The starting design was a 121-residue nanobody (VHH), modelled with its three CDR loops against a largely helical surface of a putative redox protein from an unclassified Synechococcus.

Target sequence: MIATALGTCVLTIMGIAAKRQGWELGEATAVVEKTMTSQAPRQIQNLKVVISLPRNITEAQRRVLKHVVNDCPVKRNLDPSITIDLVWS

Starting design: QVQLVESGGGLVQAGGSLRLSCAASGFDFDVWRMEWYRQAPGKEREGVASIGSGGHGTRYADSVKGRFTISRDNAKNTVYLQMNSLKPEDTAVYYCNVLLDYGYYDKPKYWGQGTQVTVSA

Co-folded model of the target and the binder:
């Protein structure tokens, strides 16, 4: 499913960035919430990705992760009519 | 603005030791992997050693393994290169380097001015 691919992409991109720099990313999560159109044709309207980082991640590291996640390949290949919200908790 | 300033180079006899320092400013030092490179006359600049932001994840060129040790002090914004059992082929200008990898379109790379290391036979 497209929502699962997006969540996996976000986690993978963050993992690559963390490994490159030597950060311990720990138990990060990316939970994707899908919203469908209410009227026909019924299709994906919004994907909300709730990203949780372990508390050991500093604000400076968090800023880097936010930039890096914007380059997710799955996000780039989605239909432009789909809105994507990245929520950092 | 990003500044990297190397020091500690000099002339030393083969078998000797030197400790290089790189003082960093103008960026969040403790976020980024730091690296040492060197360039001998007439040769391309080559990677020597690399250290992750927390002081782990060290990597070394095969030619320096067991002889050189990279370390860092994040409280002092400084990265070090301890060079032991030096050989004439280690003669080069040594540079510290950081790549601020913010993603696909924002990856500025910064170099220091370099410090000369000369190892006499």
């Amino acid at each position: 499913m497209i929502a699962t691919a997006l969540g996996t992409c976000v986690l993978t991109i963050m993992g690559i960035a963390a490994k490159r720099q030597g950060w311990e990313l720990g138990e990060a999560t990316a939970v994707v919430e899908k919203t469908m159109t209410s009227q026909a044709p019924r299709q994906i309207q919004n994907l909300k990705v709730v990203i949780s980082l372990p508390r050991n991640i500093t604000e400076a590291q968090r800023r880097v992760l936010k930039h890096v996640v914007n380059d997710c390949p799955v996000k780039r290949n989605l239909d432009p009519s789909i809105t994507i919200d990245l929520v950092w908790s | 603005q990003v500044q990297l300033v190397e020091s500690g180079g000099g002339l030393v006899q083969a078998g000797g030791s030197l400790r290089l320092s790189c003082a960093a400013s103008g960026f969040d030092f403790d976020v980024w992997r730091m690296e040492w490179y060197r360039q001998a006359p007439g040769k391309e600049r080559e990677g020597v050693a690399s250290i992750g932001s927390g002081g782990h994840g060290t990597r070394y060129a095969d030619s320096v393994k067991g002889r050189f040790t990279i370390s860092r002090d994040n409280a002092k914004n400084t990265v070090y290169l301890q060079m032991n059992s030096l050989k004439p082929e280690d003669t080069a200008v040594y540079y510290c380097n950081v790549l601020l990898d913010y993603g696909y379109y924002d990856k500025p790379k910064y170099w220091g001015q370099g410090t000369q290391v000369t190892v006499s036979a």

Every structure here, and every gain, loss or lack of change, is a computational estimate rather than a measurement. Residues are numbered sequentially along each chain, not by an antibody scheme.

In CDR1, D28 lay against target A60 and formed a salt bridge with target R63. Binder V31 rested on target W23 and A60, its backbone hydrogen-bonded to the tryptophan, while binder W32 covered target Q21 and V64. Binder R33 hydrogen-bonded to the backbone of target R20, and the backbones of binder R33 and S53 both bonded to target Q21. In CDR3, D101 formed a salt bridge with target R20, Y102 lay on target V64 and H67, and the Y104 backbone hydrogen-bonded to target D71.

Each variant was made from the best design so far, called the parent sequence, and compared with it. All replacements were in the binder.

## Variant 1: D28L and G103R

With D28L in CDR1 and G103R in CDR3, predicted affinity was lower. Leucine could not keep the aspartate's salt bridge to target R63, and arginine added a long side chain where glycine had only grazed target V68 and D71. Either could have been responsible, and the variant had no reliable modelled pose to examine.

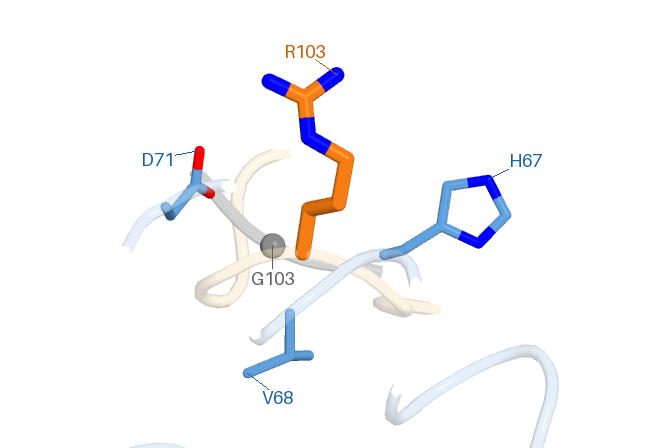
G103R overlaid on the parent's pose near target H67, V68 and D71, with the old side chain gray, the new one orange and target residues blue. These views use one predicted model apiece and draw its polar contacts as dashes; the discussion ignores those that don't recur across predictions.

## Variant 2: D28E and V31G

The pair D28E and V31G scored far below the parent sequence. Glutamate kept the negative charge that had paired with target R63, but on a longer arm, while glycine removed the side chain that had rested on target W23 and A60. Lost hydrophobic contact was a plausible cause, though the new contacts were uncertain and neither replacement was tested alone.

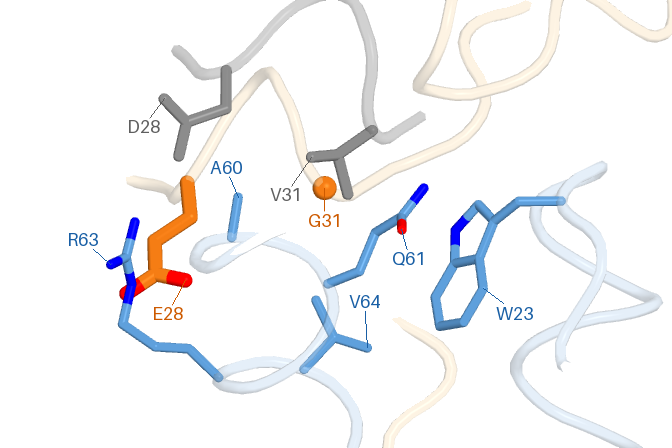
V31G and D28E with target W23, A60, Q61, R63 and V64.

## Variant 3: V31L and G52A

Combining V31L with G52A in CDR2 was expected to reduce affinity. Leucine is hydrophobic like valine but branches farther from the backbone, which may have fitted less well against target W23 and A60. Alanine added a methyl group where glycine had skimmed target Q21. The complex could not be modelled with confidence, so the cause stayed open.

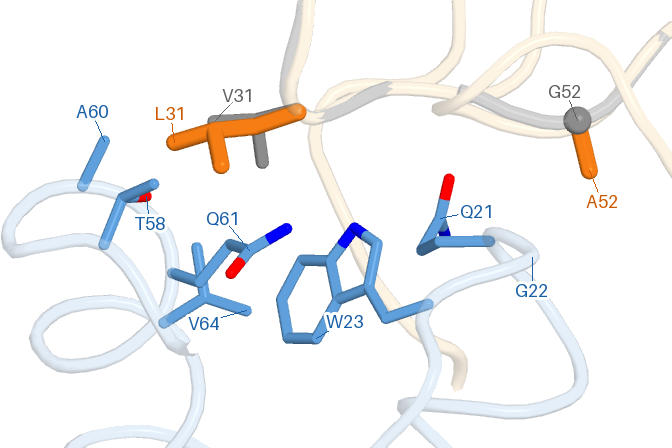
V31L and G52A superimposed on the parent's pose, beside target Q21, G22, W23 and A60.

## Variant 4: V31W and S53N

A variant carrying V31W and S53N was expected to be a much weaker binder. Its placement on the target was uncertain. Tryptophan may have been too large for the space beside target W23 and A60, or asparagine may have disturbed the CDR2 turn that bonded, backbone to backbone, with target Q21.

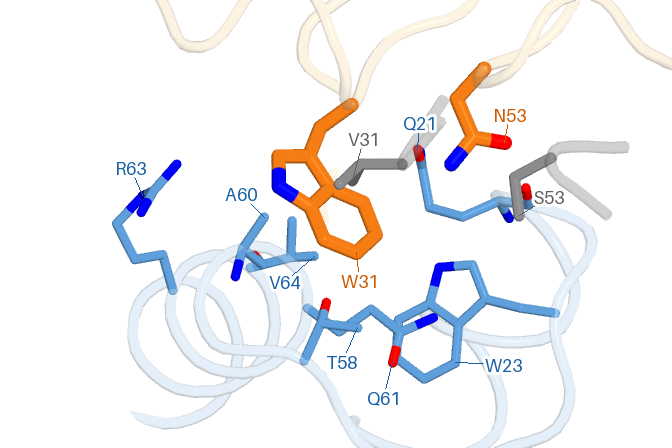
V31W and S53N among target residues including Q21, W23, A60 and V64.

## Variant 5: G54T and Y102D

After G54T and Y102D, predicted binding was greatly reduced. Aspartate put a small, charged group where an aromatic ring had covered target V64 and H67, and burying a charge there would probably be costly. Threonine replaced a glycine at the edge of target G22 and may have strained the loop. No dependable pose was available to check either idea.

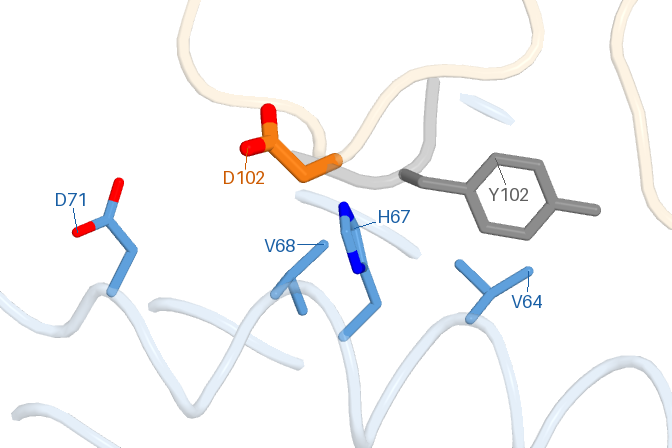
Y102D beside target V64, H67, V68 and D71.

## Variant 6: G103N

The single replacement G103N scored below the parent sequence. Glycine had made only glancing contact with target V68 and D71, and the asparagine could not be placed reliably. Together with the arginine in variant 1, this suggested that CDR3 needed the small size or backbone freedom of glycine here.

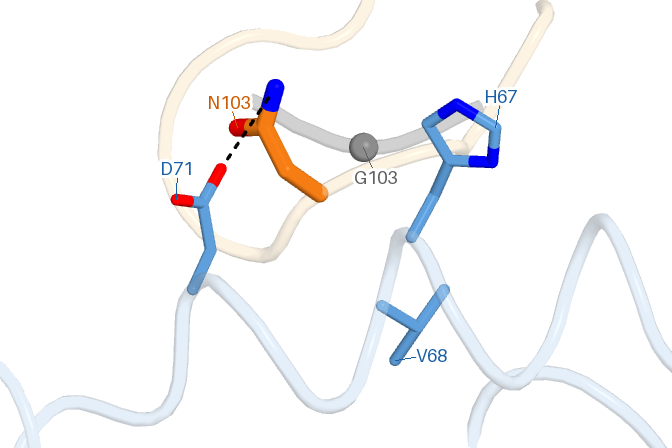
G103N next to target H67, V68 and D71.

## Variant 7: G52L and D101A

With G52L and D101A, predicted affinity was higher, and this variant became the parent sequence. Leucine lay against target Q21 and G22, a surface that glycine had hardly reached. Alanine gave up the salt bridge to target R20 and only brushed target R20, Q21, V64 and V68. Binder L99 and R33 now packed against target R20, although binder R33 lost its hydrogen bond to that residue's backbone and the two positive charges came close.

The added packing may have outweighed the lost polar contacts, or aspartate may have been poorly suited to this partly hydrophobic site. The gain could not be assigned to either replacement alone.

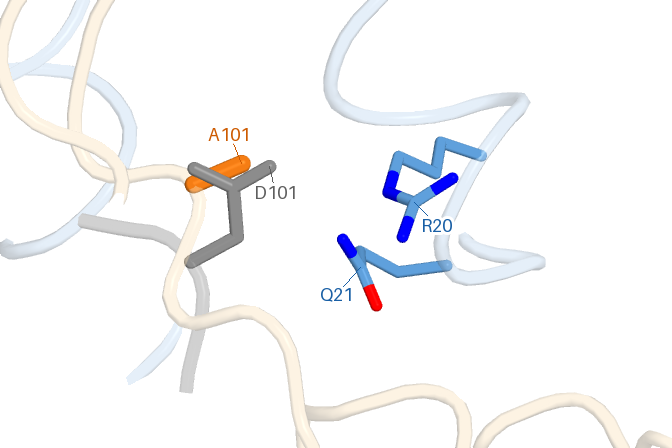
D101A with target R20 and Q21.

## Variant 8: L52I

L52I was expected to give a weaker binder than the new parent sequence. Isoleucine matches leucine in size but branches right next to the backbone, so it may have crowded CDR2 or failed to reach across target Q21 and G22. The new contacts were unresolved, but the result suggested that shape mattered here as well as hydrophobicity.

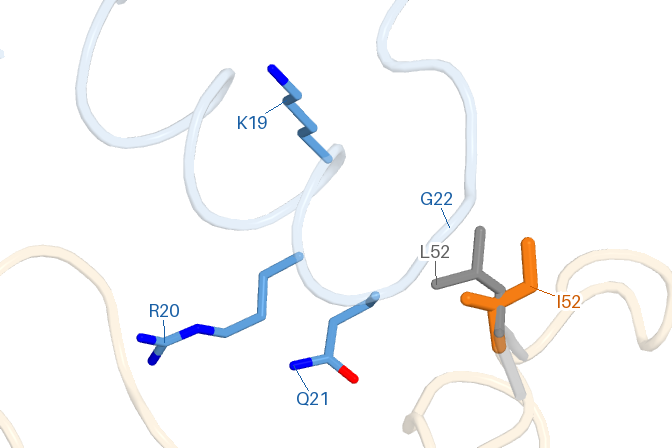
L52I near target K19, R20, Q21 and G22.

## Variant 9: D28Y and Y104N

Predicted binding was reduced by D28Y together with Y104N. Tyrosine at binder position 28 still touched target A60 but lost the salt bridge to target R63. Binder Y104 had rested on target P73 and bonded through its backbone to target D71, whereas asparagine only grazed that aspartate.

Binder Y105 also lost its backbone bond to target D71, and packing on target R20 and Q21 thinned, although binder R33 regained its bond to the target R20 backbone. With losses at both edited sites, both may have contributed.

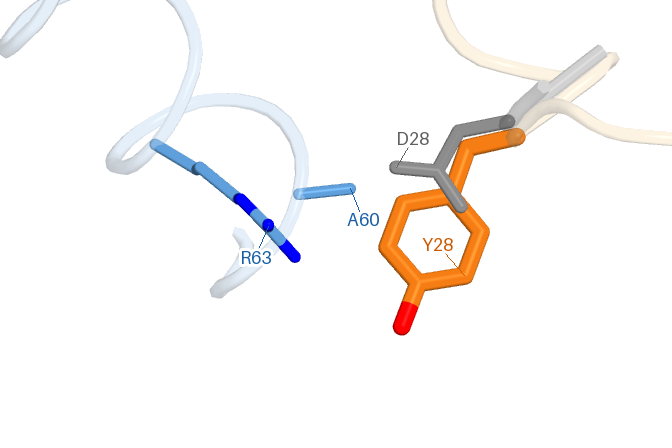
D28Y beside target A60 and R63.

## Variant 10: A101N and Y102L

The neighbouring replacements A101N and Y102L scored below the parent sequence. Asparagine, like alanine, made only light contact, now with target R20 and D71. Leucine lay on target A17, Q21 and V68, whereas tyrosine had covered target V64 and H67 and shared a backbone hydrogen bond with target V68.

Binder R33 recovered its bond to the target R20 backbone, but binder L99 left that arginine, and binder Y104 and Y105 lost their backbone bonds to target D71. CDR3 appeared to have shifted into a less well anchored position.

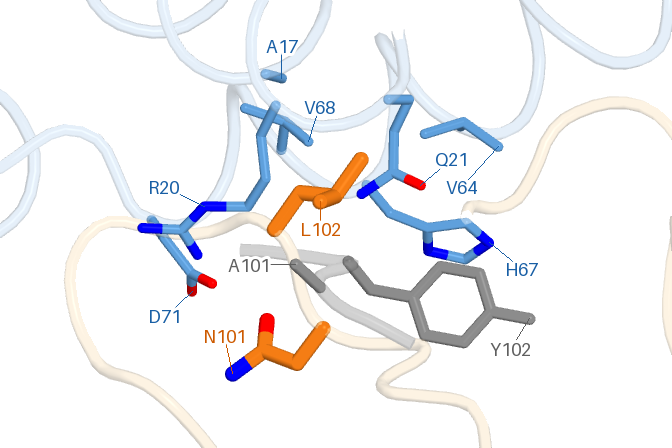
A101N and Y102L with target A17, R20, Q21, V68 and D71.

## Variant 11: A101W and Y102L

Pairing A101W with Y102L gave much higher predicted affinity, and both replacements were carried forward. Where alanine had scarcely reached the target, tryptophan packed against target I16, A17, R20 and V68. Leucine kept only a faint contact with target H67 in place of the tyrosine's interactions. Binder E35 gained a salt bridge to target R20, while binder Y105 and D106 lost backbone bonds to target D71.

Variant 10 differed only in having asparagine at binder position 101, which pointed to tryptophan as the source of the gain. Its broad ring probably filled a hydrophobic patch between the target helices, with the arginine side chain forming one wall. Whether Y102L itself helped remained unknown.

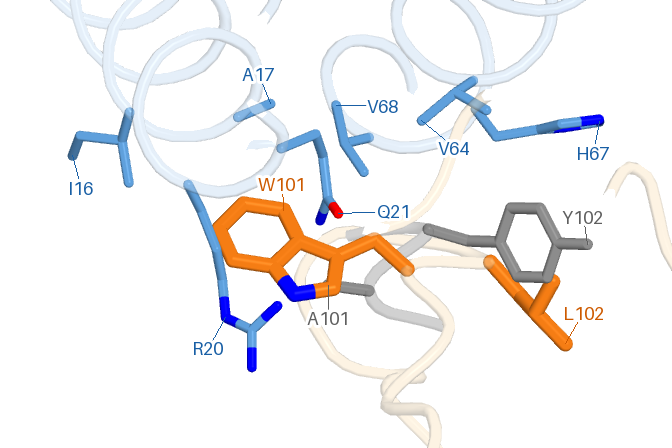
A101W and Y102L with target I16, A17, R20, H67 and V68.

## Variant 12: V31I

V31I was expected to enhance affinity, and it joined the parent sequence. Isoleucine kept valine's contacts with target W23, A60 and Q61, including the backbone hydrogen bond to the tryptophan. The only new contact was a distant one, between binder Y104 and target V68, so the local contacts did not explain the gain. The extra carbon may have filled the same site more snugly while preserving valine's branching.

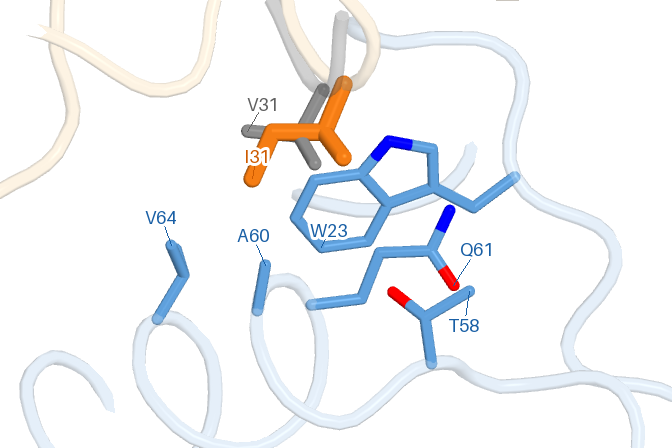
V31I amid target W23, T58, A60, Q61 and V64.

## Variant 13: I31Q

Predicted affinity was much lower with I31Q. Glutamine touched target A60 and V64 but lost the packing on target W23 and Q61, along with the backbone hydrogen bond. Binder W101 came away from target I16 and A17, and binder R33 stopped packing on target Q21, while new contacts formed at target H67 and D71. A flexible polar side chain seemed unable to hold CDR1 in place, letting the wider interface slip.

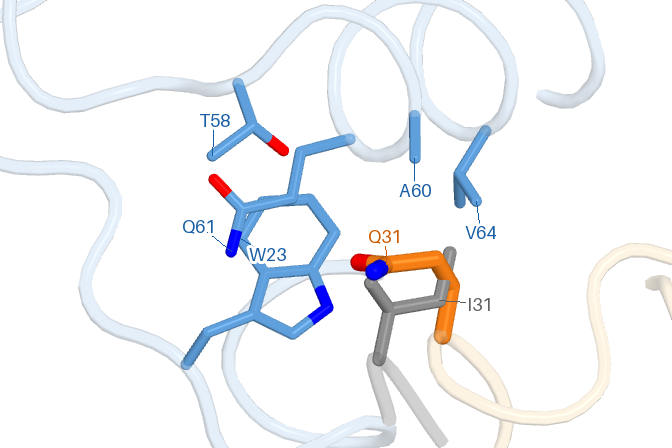
I31Q with target W23, A60, Q61 and V64.

## Variant 14: Y104E

The Y104E variant was expected to be a weaker binder. Tyrosine had spanned target I13, V68, D71 and P73. Glutamate reached only the last two and lost the backbone bond to target D71. Binder W101 also lost contact with target V68, though binder Y105 gained contact with target D71. The smaller side chain covered less hydrophobic surface, and its charge was probably unwelcome beside an aspartate.

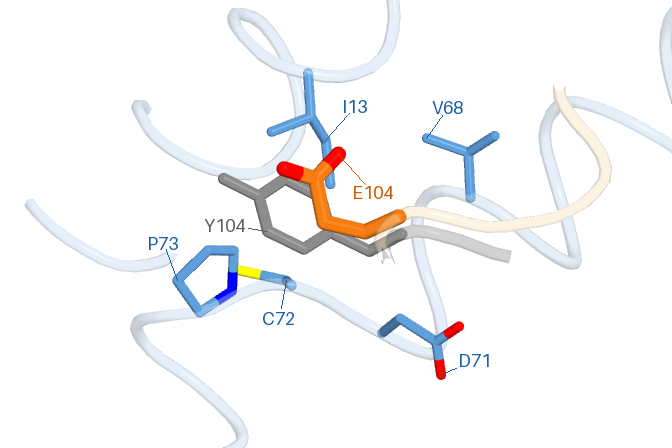
Y104E beside target I13, V68, D71, C72 and P73.

## Variant 15: I31H and Y105N

Together, I31H and Y105N scored far below the parent sequence. Histidine put a flat, polar ring where isoleucine had fitted against target W23, A60 and Q61, and asparagine removed the ring that had lain on target R76. No trustworthy pose emerged. Variant 13 made binder position 31 a likely contributor, but the share due to Y105N was unknown.

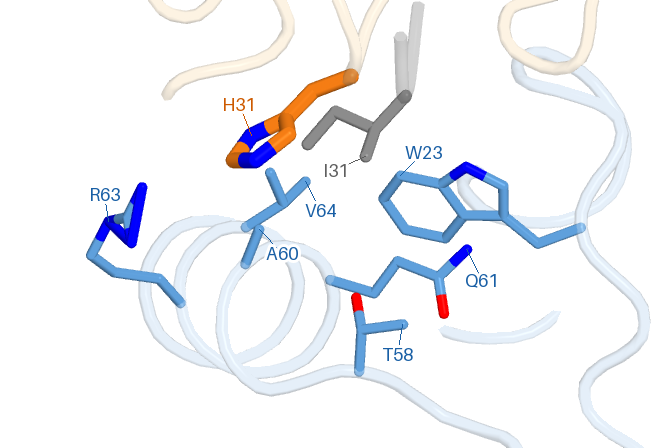
I31H near target W23, A60, Q61, R63 and V64.

## Variant 16: L52G and W101D

L52G and W101D restored the starting residues at both positions, and predicted binding was sharply reduced. The replacements removed the leucine that had covered target Q21 and G22 and the tryptophan that had covered target I16, A17, R20 and V68. That lost packing was the likely cause. The pose was too uncertain to show whether the original salt bridge to target R20 returned.

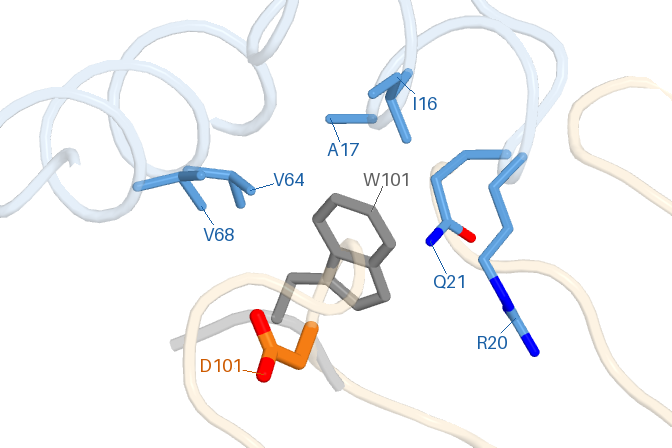
W101D laid onto the parent's pose, with target I16, A17, R20 and V68.

## The best design and what the predictions favored

Variant 12 was the best design overall. It carried V31I, G52L, D101W and Y102L relative to the start, its predicted affinity was far higher, and its interface was modelled with confidence.

Final sequence: QVQLVESGGGLVQAGGSLRLSCAASGFDFDIWRMEWYRQAPGKEREGVASILSGGHGTRYADSVKGRFTISRDNAKNTVYLQMNSLKPEDTAVYYCNVLLWLGYYDKPKYWGQGTQVTVSA

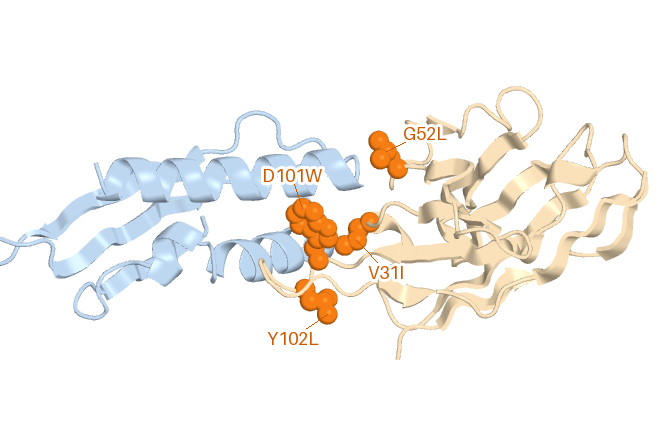
The whole final complex, with the target pale blue, the binder pale orange and the side chains that differ from the start as orange spheres.

The predictions favored well-fitted hydrophobic side chains at the main binder positions: tryptophan at 101 against target I16, A17, R20 and V68; isoleucine at 31 against target W23, A60 and Q61; leucine at 52 over target Q21 and G22; and tyrosine at 104 across target I13, V68, D71 and P73. Binder W32, L99 and Y105 added further packing. Around them, binder D28 and E35 paired with target R63 and R20 respectively, and the binder backbone hydrogen-bonded to target Q21, W23 and D71. These supporting contacts were not tested in isolation.

The predictions disfavored glutamine at binder position 31, isoleucine at 52, asparagine in place of glycine at 103, and glutamate at 104. Evidence from paired replacements, which was less certain, also argued against replacing binder D28, against small polar residues at 101, and against straying from the compact, branched shape of valine or isoleucine at 31.